Student: What stands out at this site?

Tutor: A phenylalanine beside an isoleucine on a helix, a hydrophobic patch flanked by basic residues. The target is a DUF5666 domain-containing protein from an unclassified Butyrivibrio, possibly just one domain. All structures and outcomes here are computed, not measured.

Student: The target reads: MIICGRVEGKIIVADNTVMYNVLQGQEKHHVRSVGRQAAKDAIFLREGQSIEVQGSTEDKMLLAQESKIDIRRIKSGE

The starting antibody Fv reads: VH: QVQLPESGPRLVKPSETLSLTCSVSGESISKGFQLFTWIRQHPGKGLEWIGNILNLEDTNYSPSLKTRLTISIDTSKNQFYLRLNSATAADTAVYYCARYKAKENREIGQRDGLKVWGQGTTVTVSS VL: DIVMTQSPLSLPVTPGEPASISCRSSQSFLKSSGNSHVDWYLQKPGQSPQLLIYLASNRASGVPDRFSGSGSGTYFTLKISRVEAEDVGVYYCMQIRNGMFTFGQGTKVEIK

Co-folded model of the target and the binder:
Amino acid sequence: MIICGRVEGKIIVADNTVMYNVLQGQEKHHVRSVGRQAAKDAIFLREGQSIEVQGSTEDKMLLAQESKIDIRRIKSGE
Amino acid sequence: QVQLPESGPRLVKPSETLSLTCSVSGESISKGFQLFTWIRQHPGKGLEWIGNILNLEDTNYSPSLKTRLTISIDTSKNQFYLRLNSATAADTAVYYCARYKAKENREIGQRDGLKVWGQGTTVTVSS
Amino acid sequence: DIVMTQSPLSLPVTPGEPASISCRSSQSFLKSSGNSHVDWYLQKPGQSPQLLIYLASNRASGVPDRFSGSGSGTYFTLKISRVEAEDVGVYYCMQIRNGMFTFGQGTKVEIK
Repeated sequence: MIICGRVEGKIIVADNTVMYNVLQGQEKHHVRSVGRQAAKDAIFLREGQSIEVQGSTEDKMLLAQESKIDIRRIKSGE
Repeated sequence: QVQLPESGPRLVKPSETLSLTCSVSGESISKGFQLFTWIRQHPGKGLEWIGNILNLEDTNYSPSLKTRLTISIDTSKNQFYLRLNSATAADTAVYYCARYKAKENREIGQRDGLKVWGQGTTVTVSS
Repeated sequence: DIVMTQSPLSLPVTPGEPASISCRSSQSFLKSSGNSHVDWYLQKPGQSPQLLIYLASNRASGVPDRFSGSGSGTYFTLKISRVEAEDVGVYYCMQIRNGMFTFGQGTKVEIK
């Protein structure tokens, strides 16, 4: 499963996991990461950031296997 | 409590490899999620970021240095390293290591910043 | 790619005066929102840098409340409400983006 949206609300770092929400349109996805992905998320992820998350669904949460931050192309000035 | 002394040769000859060690004391570098950072300061100039490494080993490098740069970590020695190949006089600087640790908190699961810095070590690249 | 431009580069002050330092990101066309990944650091003479402000506006532990940060998008400001003699040194803004850190040039604050 792949989702794209913006990080909404607080990012929780606890017990070597990271948990956050991604707002895709009006749909809220609950995301959890562990291991290497959690390390990247705990350090670099911030509220409001555009994100693409690839993972598997587990207990109505997305277990992130890979994420890409700032995925939206920034239109350069002309 | 956590300390990050830098060590390595103070003098490096041109074309040789500049190698530095940051030794971490007071806490395991495996604990939680940590980012270790190398920063340098040329004489009379400002701070320049070199690169960083996550305690789980992912790296990011300054674009201007990346072709010569390796940052690595050894959790068993509680150390991380800077290796800059093909040194020139332009690499003469004070080198700092610094640490960024993710906060564990339901309400502020975002990073805070580079709170812990080493004292800096001067490296001169000269014949 | 990111350049952080500080203004002023030199700031002579009298103790008790307010001081203001600005920082602008070259990413002026960036349209993304959210908390800004901009920190402020102070390097006192002969010392390693120290964290003052993280995420644009949060004071680090032990930083006096005379320091405040603000800004979003591409423009950020550090204010010192009443400068003290111990506040001299070089102030740097720093942005984190795509795992890369970018420092501004520094603003030297000194007693006139």

Tutor: Numbering runs sequentially along each chain. Binder residues are marked heavy or light; the rest are the target's. Each round is compared with the incumbent, the best design so far.

Student: Does binding survive tyrosine in place of light His37?

Tutor: Yes, it is predicted to stay about level. Histidine lies against Phe44 and Arg46, while tyrosine keeps only Arg46, so that Phe44 contact seems dispensable.

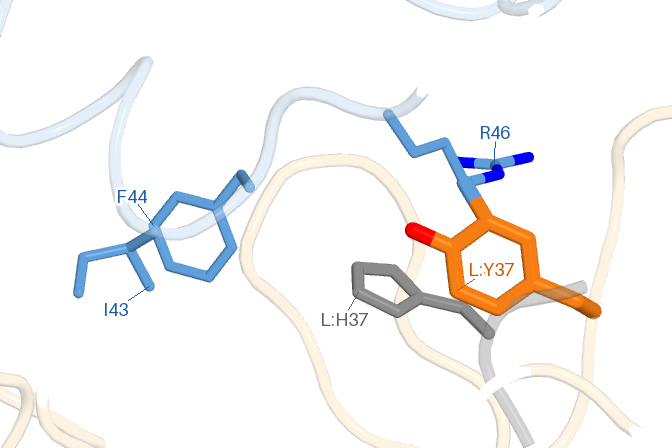
Tyrosine in place of light His37 near Phe44 and Arg46, with the old side chain gray, the new orange and target residues blue. Only one of the repeated predictions is pictured each time, with dashes for its possible hydrogen bonds; some don't hold up in repeat predictions, and the text doesn't count them.

Student: Does aspartate in place of heavy Gly109 help or harm?

Tutor: Neither, in the prediction. Glycine's backbone hydrogen bond to Ile11 goes and aspartate finds no lasting partner, apparently at little cost.

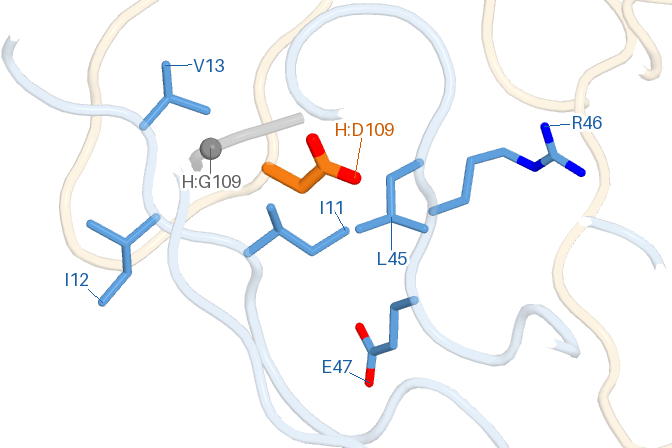
Aspartate in place of heavy Gly109, with Ile11, Arg46 and Glu47.

Student: Is the binder better with tryptophan in place of heavy Leu56 and aspartate in place of heavy Arg106?

Tutor: No, predicted comparable. Tryptophan covers Gly35, Arg36 and Ala39 as leucine does, adding a backbone hydrogen bond to Arg36. Heavy 106 only grazes the target either way. The incumbent remains the starting design.

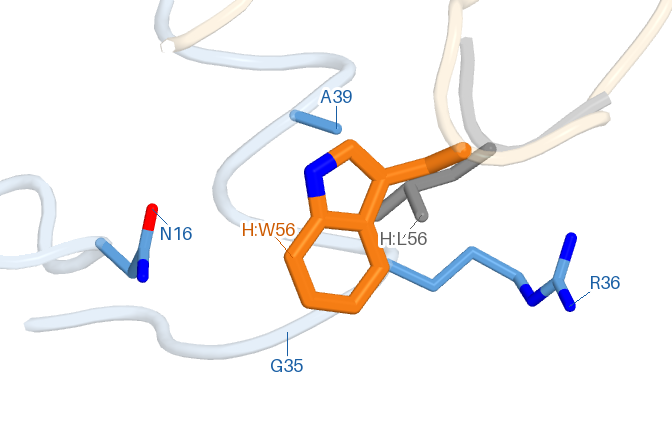
Tryptophan in place of heavy Leu56, with Gly35, Arg36 and Ala39.

Student: How does binding fare with leucine in place of heavy Phe33 and threonine in place of light Ser33?

Tutor: It is predicted to be far weaker, with no reliable placement on the target. The phenylalanine in CDR-H1 spans Val13, Asn16, Ala38, Ala39 and Ala42, whereas the serine hardly reaches Arg6 and Gly48. I suspect the missing ring, though neither substitution is isolated.

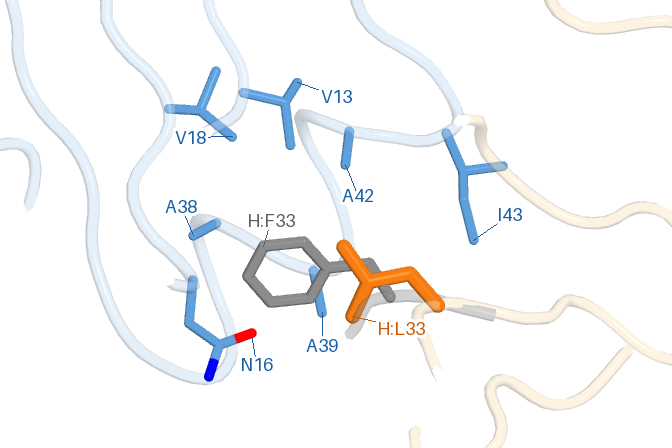
Leucine in place of heavy Phe33, with Val13, Ala38, Ala39 and Ala42.

Student: Do aspartate in place of heavy Ile108, aspartate in place of light Ser33 and glutamine in place of light Gly99 help or harm?

Tutor: They help predicted binding, and all enter the incumbent. The pose shifts, giving up some backbone hydrogen bonds, but light Asp33 makes a salt bridge with Arg6 and hydrogen bonds to Arg46 and Ser50. Light Gln99 rests on Lys40 and Phe44, where glycine offers almost nothing. Heavy 108 stays peripheral. Charge pairing and added packing are plausible causes, but the credit is shared.

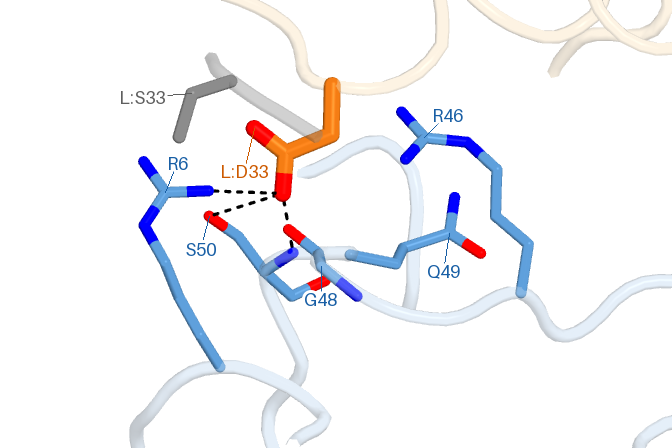
Aspartate in place of light Ser33 near Arg6, Arg46 and Ser50, with the old binder laid onto the new pose.

Student: Is it a better binder with leucine in place of heavy Tyr100, alanine in place of light Ser36 and methionine in place of light Gln99?

Tutor: No, predicted worse. Leucine keeps Ile43, methionine keeps Lys40 and Phe44, and alanine loses only a faint touch on Arg46. Light Arg97 loses a hydrogen bond to the Asp70 backbone, but the contacts identify no clear culprit.

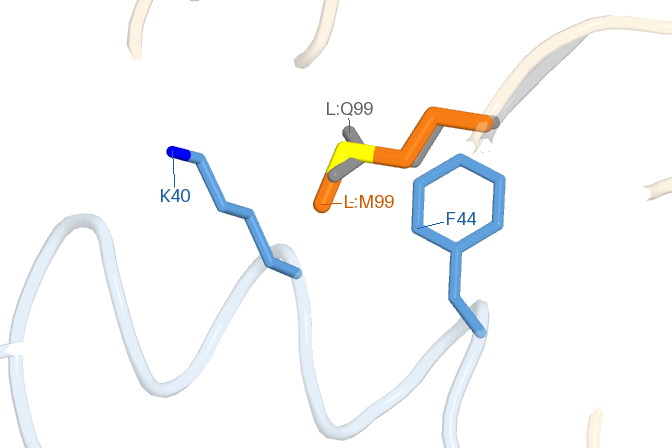
Methionine in place of light Gln99, with Lys40 and Phe44.

Student: Does binding hold with isoleucine in place of heavy Phe33?

Tutor: No, it is expected to weaken. Isoleucine touches Ala39, Ala42 and Ile43 but abandons Val13, Asn16 and Ala38, and neighboring binder residues lose packing too. With this lone substitution, hydrophobicity looks insufficient: the ring's breadth seems to matter.

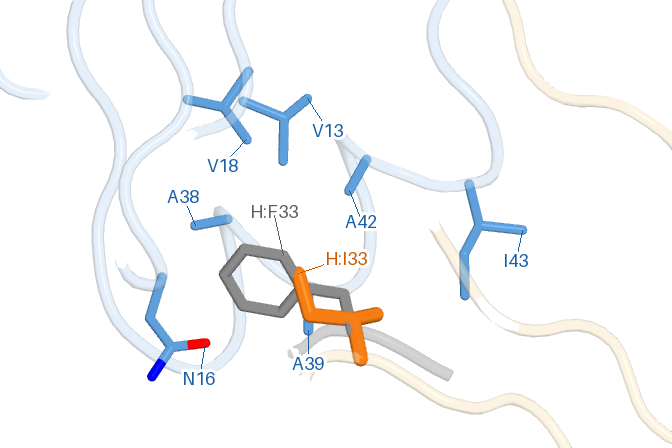
Isoleucine in place of heavy Phe33, with Val13, Asn16, Ala39 and Ala42.

Student: Plainly, what does tyrosine in place of heavy Leu56 do?

Tutor: It helps in the prediction and joins the incumbent. Both residues cover Gly35, Arg36 and Ala39, with a backbone hydrogen bond to Arg36, and light Ser32 now gains one to Arg6. The ring may fit this surface better, but the local contacts don't explain the gain, and the earlier tryptophan variant shows no such benefit.

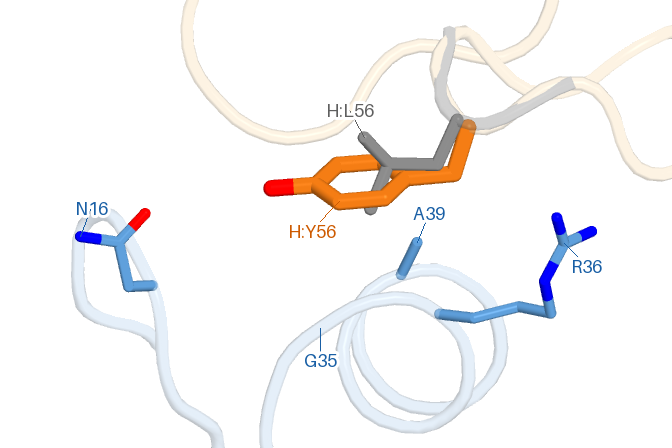
Tyrosine in place of heavy Leu56, with Gly35, Arg36 and Ala39.

Student: Is binding better with tyrosine in place of heavy Leu54, isoleucine in place of heavy Ala102 and glutamate in place of heavy Arg106?

Tutor: No, predicted far worse. Tyrosine adds Phe44 to leucine's Ala39, Lys40 and Ile43. Isoleucine adds Val13 and Ile43 to alanine's Ala42, while glutamate loses arginine's contact with Val13. The larger side chains may crowd the helix, though that is unproven; extra contacts need not mean a better fit.

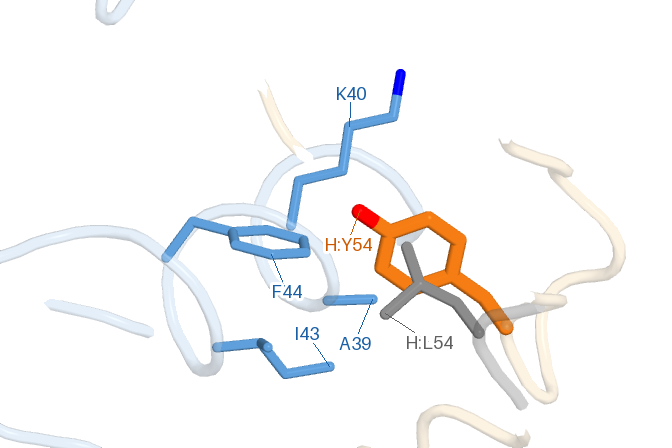
Tyrosine in place of heavy Leu54, with Ala39, Lys40, Ile43 and Phe44.

Student: Does binding stay intact with threonine in place of heavy Leu35 and leucine in place of heavy Asp58?

Tutor: No, predicted binding weakens. Threonine keeps Ile43 but loses Phe44. Leucine still lies against Arg36 and Lys40, but cannot make aspartate's salt bridges to them. Either loss could be responsible.

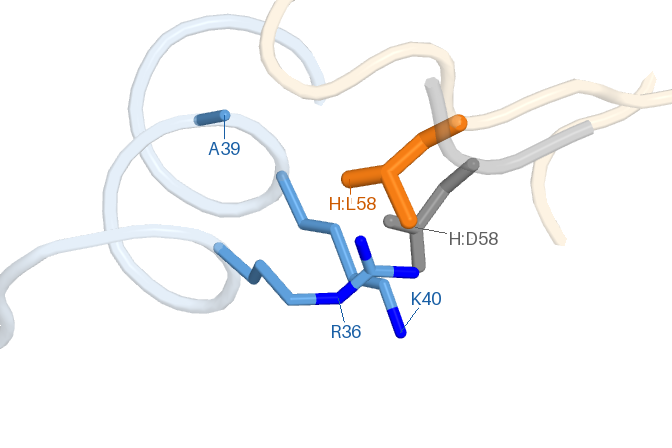
Leucine in place of heavy Asp58, with Arg36 and Lys40.

Student: Do glycine in place of heavy Phe33, alanine in place of light Ser32 and glutamine in place of light Ile96 help or harm?

Tutor: They harm predicted binding greatly. Glycine leaves the ring's broad patch almost bare, and glutamine merely brushes Phe44, which isoleucine presses against. Alanine trades the backbone hydrogen bond to Arg6 for contact with Arg72. Lost hydrophobic packing is the likeliest cause.

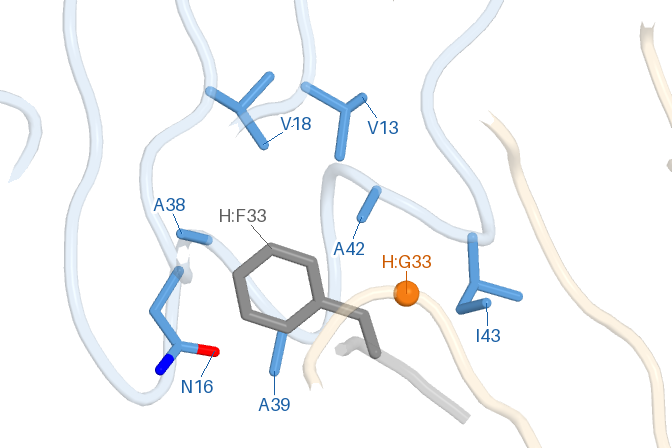
Glycine in place of heavy Phe33, with Val13, Ala38, Ala42 and Ile43.

Student: Is glycine in place of heavy Asn105 an improvement?

Tutor: No, predicted comparable. This CDR-H3 residue bonds to Val13 backbone to backbone, which glycine does too, so the side chain appears unnecessary.

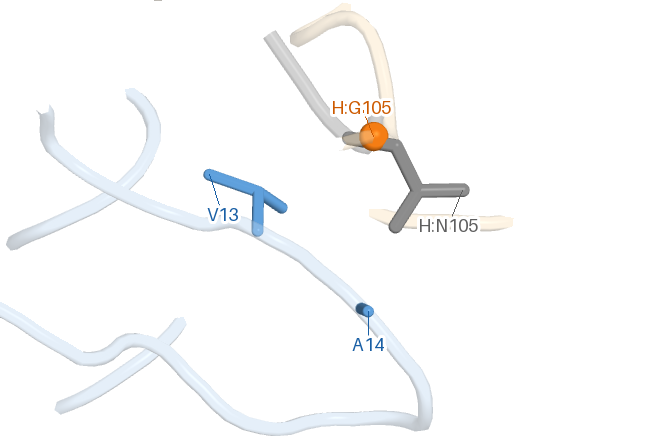
Glycine in place of heavy Asn105, with Val13 and Ala14.

Student: Does binding survive arginine in place of light Ser32?

Tutor: Yes, essentially intact in the model. Serine's backbone hydrogen bond to Arg6 goes, and arginine only skims Arg6 and Glu78. That bond seems to count for little.

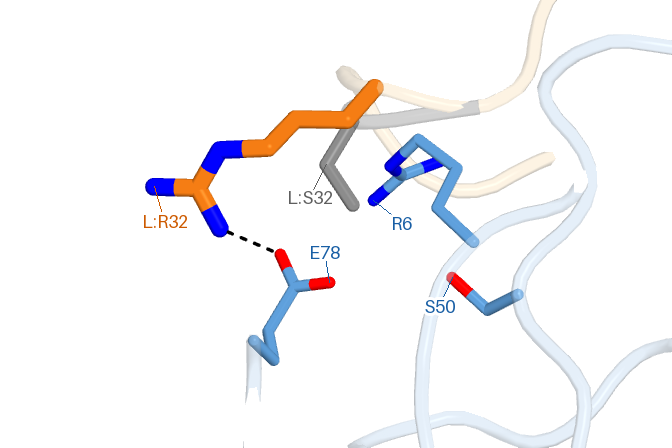
Arginine in place of light Ser32, with Arg6 and Glu78.

Student: Does valine in place of light Leu30 help or harm?

Tutor: Neither, by prediction. Neither side chain holds a contact with the target, and a new one between light Leu55 and Arg46 makes no evident difference. The incumbent stands.

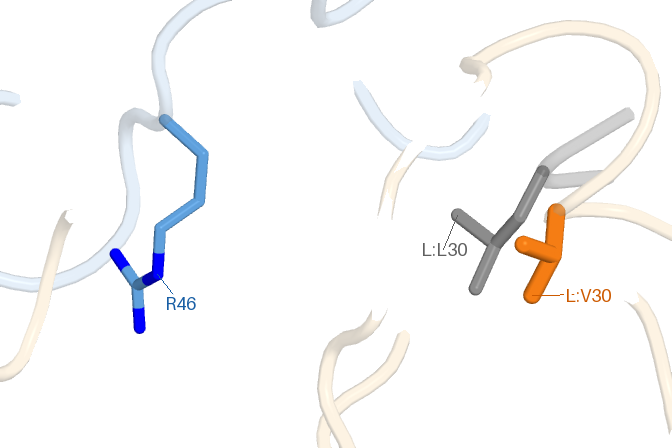
Valine in place of light Leu30, with Arg46.

Student: Is the variant with isoleucine in place of heavy Tyr100 and proline in place of light Ser36 the better binder?

Tutor: Yes, predicted better, and both are kept. Isoleucine meets Ile43 as tyrosine does, and proline just reaches Arg46, where serine has no stable contact. Proline might stiffen CDR-L1, or isoleucine fit more snugly, but the contacts don't settle it. The earlier variant with leucine at heavy 100 fares worse, so an aliphatic residue is no guarantee.

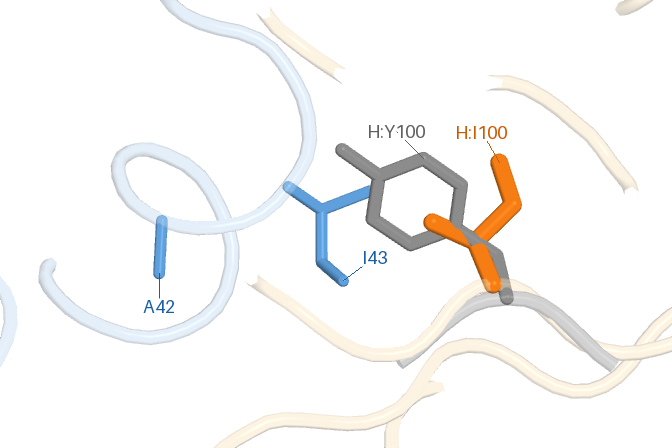
Isoleucine in place of heavy Tyr100, with Ala42 and Ile43.

Student: Does binding withstand proline in place of heavy Phe33 and tyrosine in place of light Arg97?

Tutor: No, it is computed to weaken. Proline keeps only Ala39 and Ala42, losing Val13, Asp15, Asn16 and Ala38. Tyrosine keeps arginine's contact with Asp70 and adds a hydrogen bond to its backbone, so the absent ring is again the likelier cause.

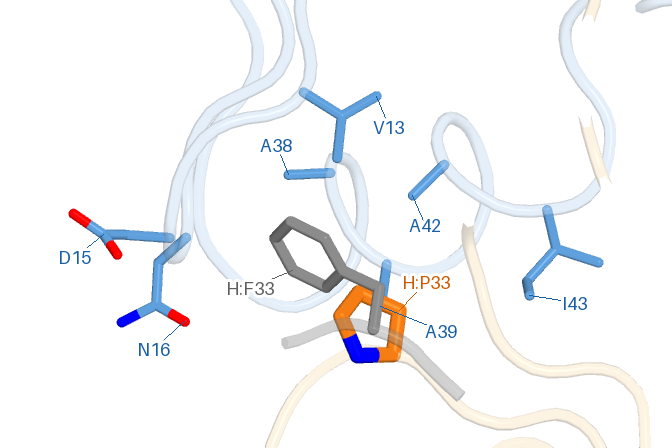
Proline in place of heavy Phe33, with Val13, Asp15, Ala39 and Ala42.

Student: Which design is best overall?

Tutor: The one carrying heavy Tyr56, Ile100 and Asp108 with light Asp33, Pro36 and Gln99. It is predicted to bind far better than the start, with moderate confidence in its interface.

Its sequence is: VH: QVQLPESGPRLVKPSETLSLTCSVSGESISKGFQLFTWIRQHPGKGLEWIGNILNYEDTNYSPSLKTRLTISIDTSKNQFYLRLNSATAADTAVYYCARIKAKENREDGQRDGLKVWGQGTTVTVSS VL: DIVMTQSPLSLPVTPGEPASISCRSSQSFLKSDGNPHVDWYLQKPGQSPQLLIYLASNRASGVPDRFSGSGSGTYFTLKISRVEAEDVGVYYCMQIRNQMFTFGQGTKVEIK

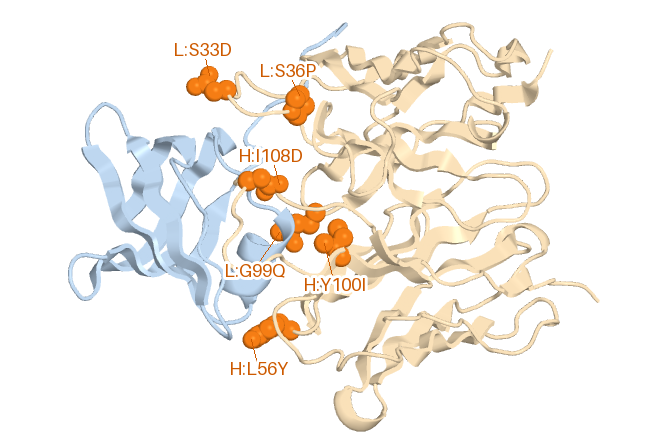
The final complex, with the target pale blue, the binder pale orange and side chains that differ from the start as orange spheres.

Student: What does this target want from a binder?

Tutor: The predictions favor phenylalanine at heavy 33, spread between Val13 and the helix alanines, and tyrosine at heavy 56 over Gly35, Arg36 and Ala39. Ile43 and Phe44 appear to suit aliphatic partners at heavy 35, heavy 100 and light 96, with light Gln99 alongside. The basic flanks seem to want carboxylates: heavy Asp58 for Arg36 and Lys40, and light Asp33 for Arg6. Apart from heavy 33 and 56, these preferences rest on combined substitutions.

Light 30, 32 and 37 and heavy 105 and 109 tolerate the changes tried. The predictions argue against shrinking heavy Phe33, enlarging heavy Leu54 and Ala102 together, or stripping away the hydrophobic packing and salt bridges along the helix.